The target is the sulfur carrier protein CysO from an Aminivibrio species, or possibly one domain of it. The binding site combines exposed strand residues with neighboring loops and helices.

Target sequence: MEPLPGIPGRGFFAALEKRPFFGYHVSMIKVLFFATIRDYTREKETVAEGSGTVGDLLLELSDRYGGEFRDEAFDGDTISDRVIVLVNGRHIAHTGGAETRLSEGDTVAVFPIIGGG

Starting binder, a 63-residue minibinder: QFPEDVKEQMKLLEKEGLMEDDREMLKKGYAKLKKSKKPTEKDREQFLRIMREVLEEKRAAAQ

A model of the two together, with the target as the first chain:
Amino acid sequence: MEPLPGIPGRGFFAALEKRPFFGYHVSMIKVLFFATIRDYTREKETVAEGSGTVGDLLLELSDRYGGEFRDEAFDGDTISDRVIVLVNGRHIAHTGGAETRLSEGDTVAVFPIIGGG
Amino acid sequence: QFPEDVKEQMKLLEKEGLMEDDREMLKKGYAKLKKSKKPTEKDREQFLRIMREVLEEKRAAAQ
């Protein structure tokens, strides 16, 4: 497949080899935030560009919302045990943890741990 | 008092047709709170807030 079949005005190699045009590699993921997570993000929901896995999504959200979100969502490089993450209503422990794959139209919900203690 | 308002919210969530994993998550959180000899008011408030917010999202999605 040739990179630029008759579409003038688009980037040459770079558009097709490094980061294809918007819409080819990006899954749009709806993300819901609950309880104290919602307090850190200051919104109850957002739409994010999925990077393939739940772990990648949470890293993107950490960049977007800052340190309070990151400190709750991560313990070092791993998803912390202080949050519960569901994908389409399923806990990621059942689907591969941080390696759980995301698809276009998925809904991800992020909760703080229930029962604190 | 504490178990009663949590029980009432659990009944409402069950009527709204929670997904199996949503239900199990909330049941585990409830059981953890029941086992605590001294659950904090903050823990109870967070649990009830989560339940209320989940219900709100389920109802909004049904609209």

The site includes hydrophobic side chains (Phe34, Ile84, Leu86, Phe111, Pro112, Ile114) and charged ones (Arg38, Asp39, Glu45, Arg90), and the binder meets it mainly with helices 2 and 3. All structures and effects on binding come from computational prediction, and none is measured. Each round is compared with the parent sequence, the best design up to that point.

In round 1, p.Arg49Trp/p.Glu57Tyr ranks far lower than the parent sequence. Both positions lie in binder helix 3. Arg49 normally rests on target Ala35, hydrogen bonds to its backbone and forms a salt bridge with Asp39, while Glu57 lies against target Phe34 and pairs with Arg38. Aromatic replacements can form neither salt bridge, but the variant has no reliable pose to show which change matters more.

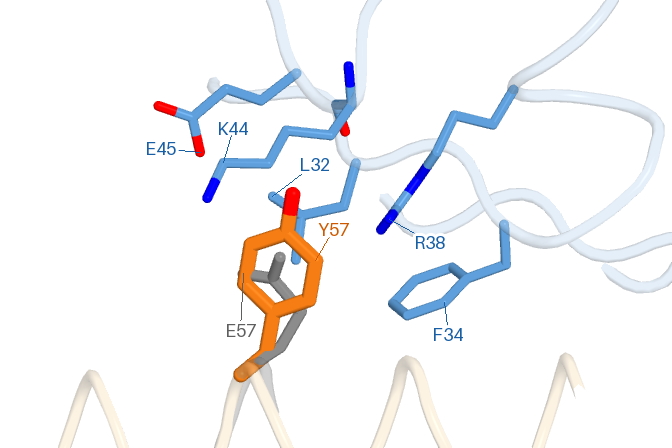
The p.Glu57Tyr variant overlaid on the earlier pose near target Phe34, Arg38 and Glu45, with the old side chain gray, the new one orange and target residues blue. Only one of the repeated predictions is pictured each time, with dashes for its possible hydrogen bonds; the description keeps to bonds found in a majority of the models.

Round 2 tests p.Tyr30Phe/p.Arg49Tyr, and the predicted effect is strongly negative. The binding geometry is again uncertain. Binder Tyr30, in helix 2, has no consistent target contact, so losing the charge and hydrogen bonding of Arg49 is the likelier cause.

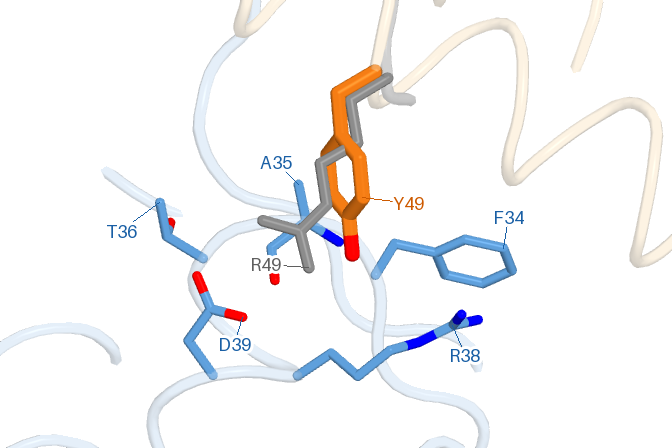
The p.Arg49Tyr variant overlaid on the earlier pose near target Ala35, Arg38 and Asp39.

The round 3 variant, p.Asp43Leu/p.Arg49Lys, is expected to be a much weaker binder and cannot be placed reliably. Binder Asp43, in helix 3, only grazes target Gly115 to Gly117. Lysine keeps the positive charge at position 49 but lacks the guanidinium group that can donate several hydrogen bonds at once. Charge alone may be insufficient, although Leu43 could also be responsible.

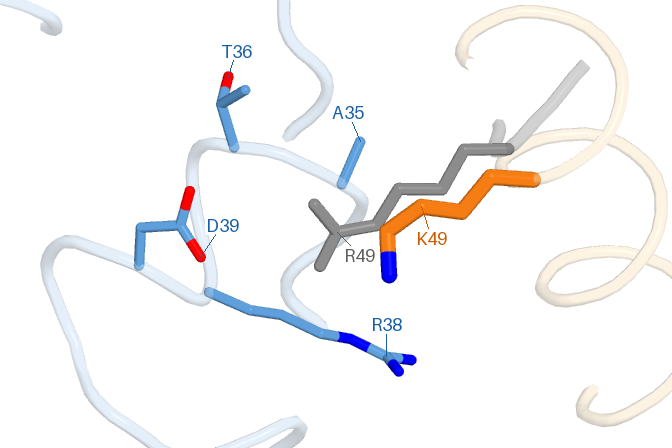
Close-up of p.Arg49Lys with target Ala35, Thr36, Arg38 and Asp39.

In round 4, p.Asp21Asn/p.Glu53Ser scores far below the parent sequence. Asp21, in binder helix 2, forms a salt bridge with target Arg90 and a hydrogen bond to the His91 backbone. Glu53, in helix 3, lies against target Phe34, pairs with Arg38 and hydrogen bonds to the Ala35 backbone. Both acids are neutralized together and no dependable pose emerges, so their contributions cannot be separated.

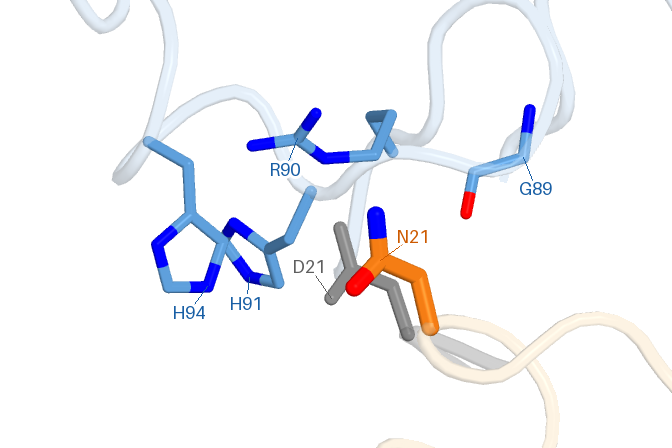
The p.Asp21Asn variant overlaid on the earlier pose near target Arg90, His91 and His94.

Round 5 introduces p.Glu53Lys alone, which is predicted to destabilize the complex severely. The variant's placement is unresolved. A long, positive side chain replaces the binder's acid beside target Arg38, so charge repulsion is a plausible cause, as is loss of the hydrogen bond to Ala35.

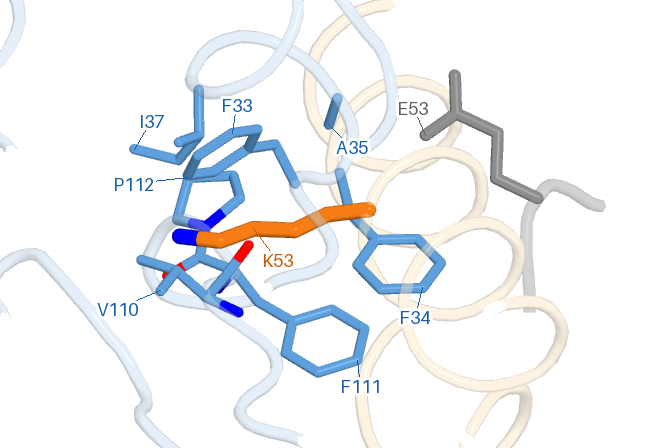
The p.Glu53Lys variant overlaid on the earlier pose near target Phe34, Ala35, Phe111 and Pro112.

For p.Ile50Val/p.Glu53Val in round 6, the predicted effect is large and negative, with no well-defined complex. Binder Ile50, in helix 3, sits among target Ala35, Phe111, Pro112 and Ile114, and the smaller valine may fill that space less well. Valine at position 53 has no side-chain group that can hydrogen bond to target Ala35. Either change could account for the result.

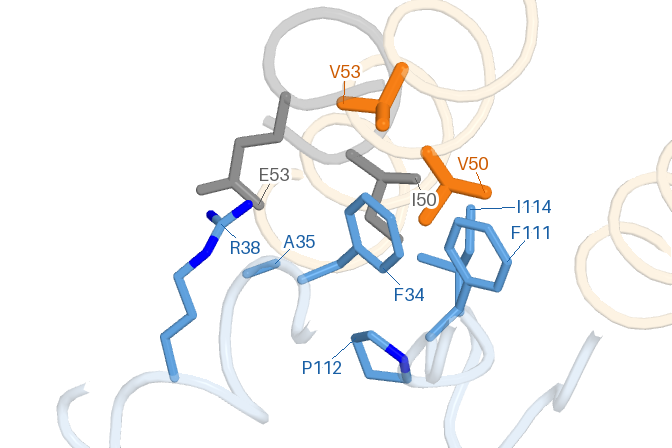
Close-up of p.Ile50Val/p.Glu53Val with target Phe34, Ala35, Arg38, Phe111, Pro112 and Ile114.

In round 7, p.Glu4Lys/p.Asp22Ile ranks higher and becomes the parent sequence. Binder position 4, in helix 1, has no persistent target contact before or after. Position 22, in helix 2, touches target Leu86 in both designs, but now offers it a hydrocarbon side chain instead of a carboxylate. That closer chemical match probably helps, though the two substitutions are not tested separately.

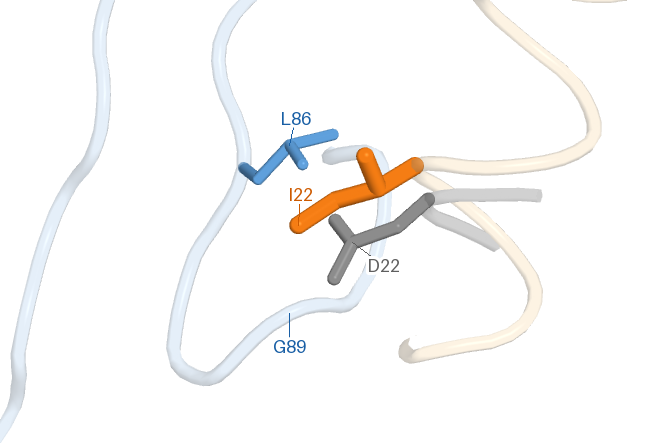
Close-up of p.Asp22Ile with target Leu86 and Gly89.

Round 8 yields p.Asp21Glu/p.Gln46Asn, which is expected to be a weaker binder. Binder Glu21 touches target Gly89 and Arg90 but loses the salt bridge and the hydrogen bond to His91, despite keeping its charge. In helix 3, Gln46 of the parent sequence reaches target Ala35 and Pro112 and hydrogen bonds to Thr36, whereas the shorter Asn46 holds none of these contacts. Side-chain length may therefore matter at both positions.

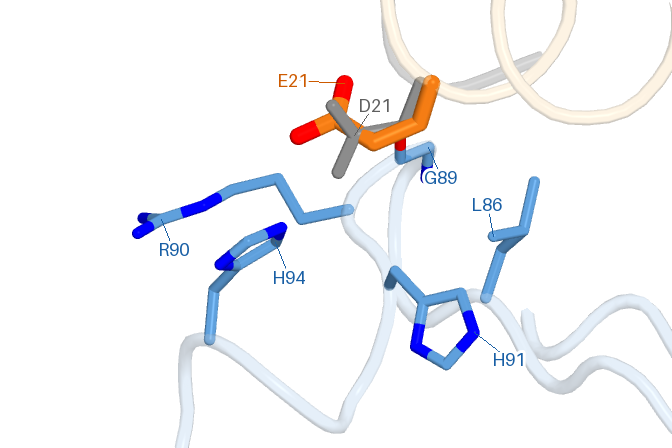
Close-up of p.Asp21Glu with target Gly89, Arg90 and His91.

In round 9, p.Arg49Val ranks far lower and has no trustworthy pose. Valine can neither pair with target Asp39 nor donate a side-chain hydrogen bond to Ala35. This single substitution isolates the importance of binder Arg49 and agrees with the tryptophan, tyrosine and lysine variants.

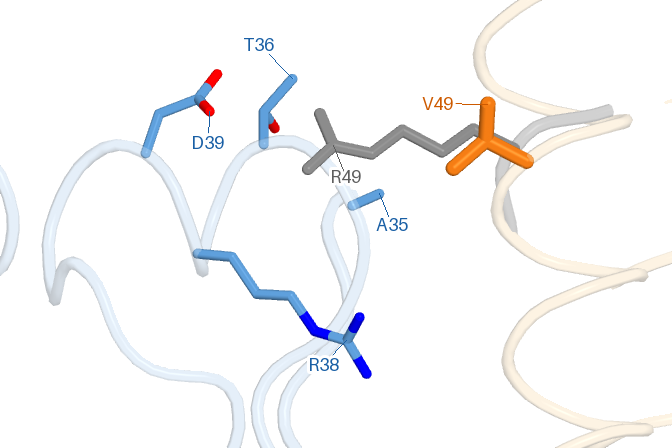
Close-up of p.Arg49Val with target Ala35, Thr36, Arg38 and Asp39.

The round 10 variant, p.Asp21Tyr/p.Glu57Gln, scores below the parent sequence. The binder shifts, and Tyr21 lies against target Leu86 and Phe111 instead of Arg90 and His91. Gln57 touches target Leu32 and Phe34 but has no salt bridge with Arg38. Binder Glu20 takes over contacts with Arg90 and the His91 backbone, and Glu24 meets target Ile84. However, binder Met19, Ile22 and Leu33 lose target Gly89, Leu86 and Ile114, respectively, and the new contacts apparently do not compensate.

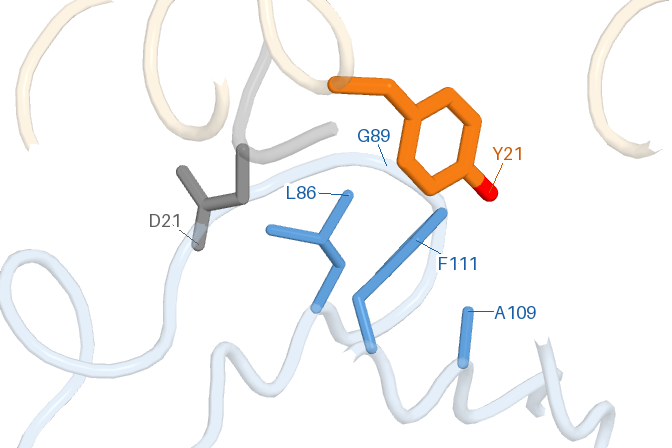
The p.Asp21Tyr substitution near target Leu86 and Phe111, with the old binder overlaid on the new pose.

In round 11, p.Pro3Lys/p.Glu53Asn is expected to be a much stronger binder and is carried forward. Binder position 3, in helix 1, makes no stable target contact in either design. Asn53 still touches target Phe34 and Arg38 and hydrogen bonds to the Ala35 backbone, while binder Gln46 gains packing against Thr36. The salt bridge from position 53 is gone and is evidently dispensable here. A compact amide may suit this spot better than glutamate, serine, lysine or valine, but Lys3 could also contribute, perhaps through the binder's fold.

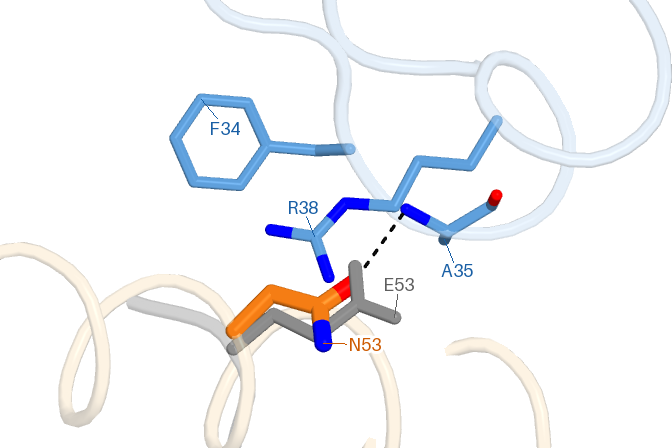
Close-up of p.Glu53Asn with target Phe34, Ala35 and Arg38.

Round 12 tests p.Phe47Leu, which is predicted to stabilize the complex and joins the parent sequence. This residue in binder helix 3 rests on target Ile114 both before and after. Leucine may fit that branched side chain more easily than an aromatic ring does, but the unchanged contacts do not explain the gain.

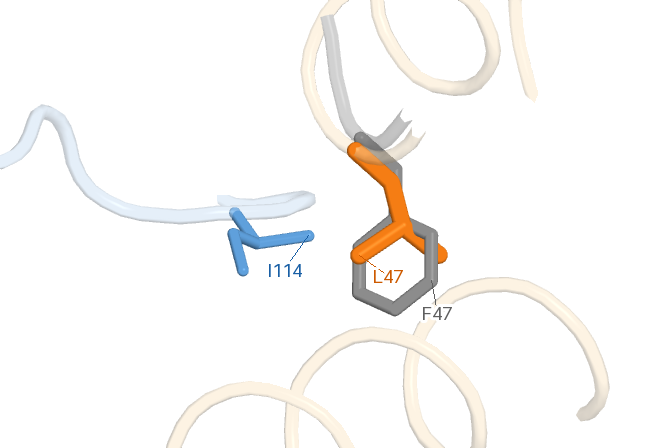
Close-up of p.Phe47Leu with target Ile114.

With p.Glu57Asp in round 13, the predicted effect is negative. Binder Glu57 now lies against target Leu32 and Phe34 and pairs with Arg38, despite the like-charged Glu45 nearby. Asp57 only brushes Leu32. Because the charge is unchanged, the longer reach of glutamate appears to matter.

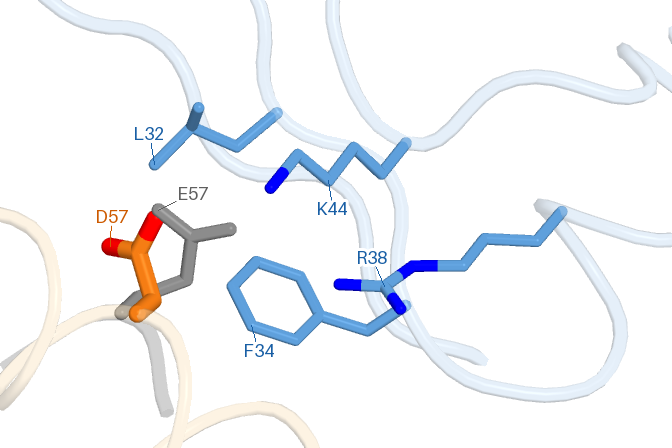
Close-up of p.Glu57Asp with target Leu32, Phe34 and Arg38.

In round 14, p.Leu33Phe scores far below the parent sequence. Leu33, in binder helix 2, sits against target Ile114, whereas Phe33 keeps no regular contact with the target. The ring may be too bulky or rigid to take its place. As at position 47, leucine is preferred to phenylalanine beside Ile114.

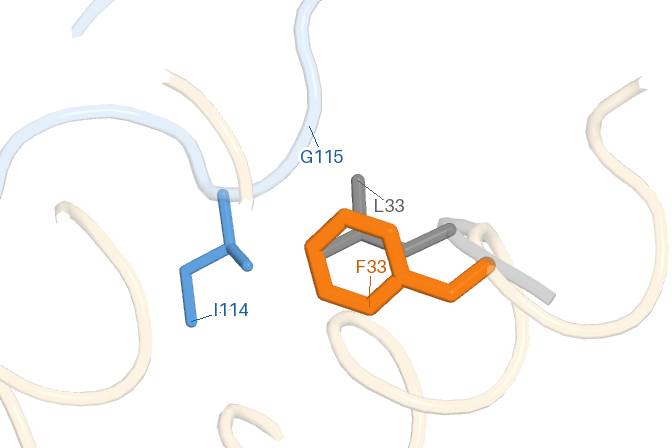
Close-up of p.Leu33Phe with target Ile114 and Gly115.

Round 15 introduces p.Met25Asn/p.Leu26Met in binder helix 2, and the variant ranks far lower. Met25 covers target Ile84 and Phe111, while the short, polar Asn25 only skims Ile84, Leu86 and His91. Position 26 has marginal contact with target Ile114 either way. Binder Gln46 gains a hydrogen bond to the Thr36 backbone, but Asp21 loses its salt bridge with Arg90 and Lys32 leaves target Gly115. Lost hydrophobic packing at position 25 is the likelier cause, although it is not isolated.

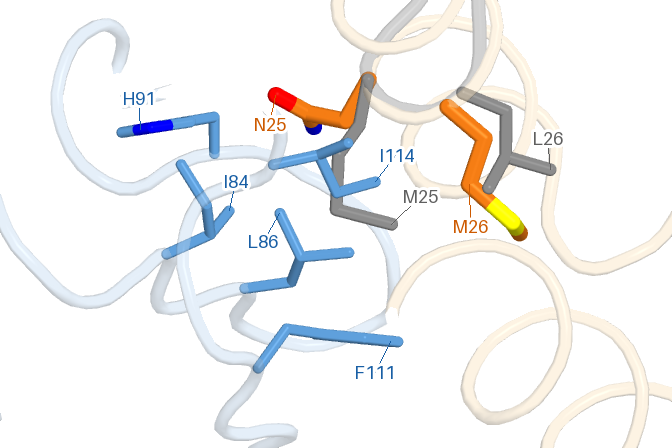
Close-up of p.Met25Asn/p.Leu26Met with target Ile84, Leu86, His91, Phe111 and Ile114.

In round 16, p.Glu56Met ranks about level with the parent sequence and is not retained. Glu56, in binder helix 3, scarcely meets target Arg38, and Met56 has no lasting contact. Binder Glu57 also loses its contact with target Leu32, with little apparent cost.

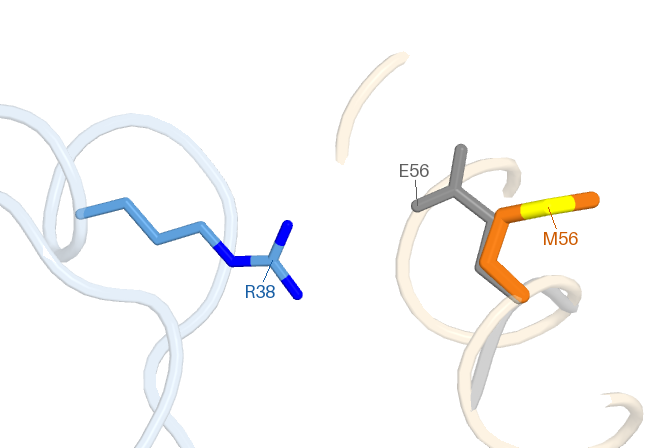
Close-up of p.Glu56Met with target Arg38.

The best design overall is that of round 12, carrying p.Pro3Lys/p.Glu4Lys/p.Asp22Ile/p.Phe47Leu/p.Glu53Asn. It ranks far higher than the starting binder, and its interface is predicted with confidence.

Final binder: QFKKDVKEQMKLLEKEGLMEDIREMLKKGYAKLKKSKKPTEKDREQLLRIMRNVLEEKRAAAQ

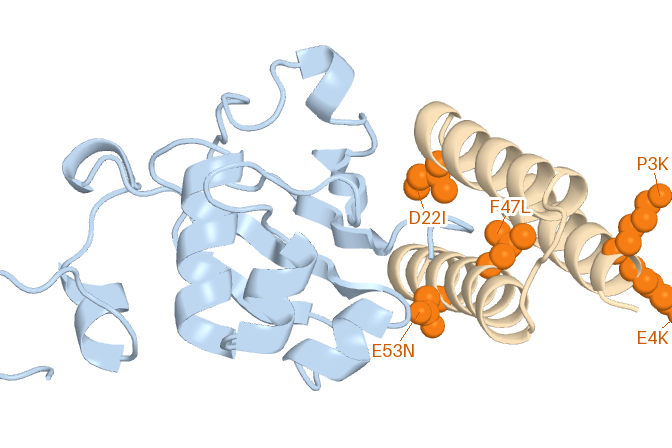
The whole final complex, with the target pale blue, the binder pale orange and side chains that differ from the start shown as orange spheres.

The predictions favor a binder that covers the target's hydrophobic surface with well-fitted, nonaromatic side chains. Binder Ile22 meets target Leu86, Met25 covers Ile84 and Phe111, and Leu33 and Leu47 rest on Ile114. Binder Ile50 spans Phe111, Pro112 and Ile114, and Val54, which is never varied, meets Phe34 and Phe111.

Around this patch, the favored polar residues have specific lengths and shapes. Binder Arg49 links the target Ala35 backbone with Asp39, and Glu57 reaches target Phe34 and Arg38. With support only from paired substitutions, the predictions also favor binder Asn53 at the Ala35 backbone, Asp21 at Arg90 and His91, and Gln46 at Thr36. The clearest changes to avoid in the binder are replacing Arg49, placing lysine at position 53, shortening Glu57 and using phenylalanine at position 33 or 47. Preserving charge or hydrophobicity is not enough in these predictions, because the side chain must also reach and fit its partner.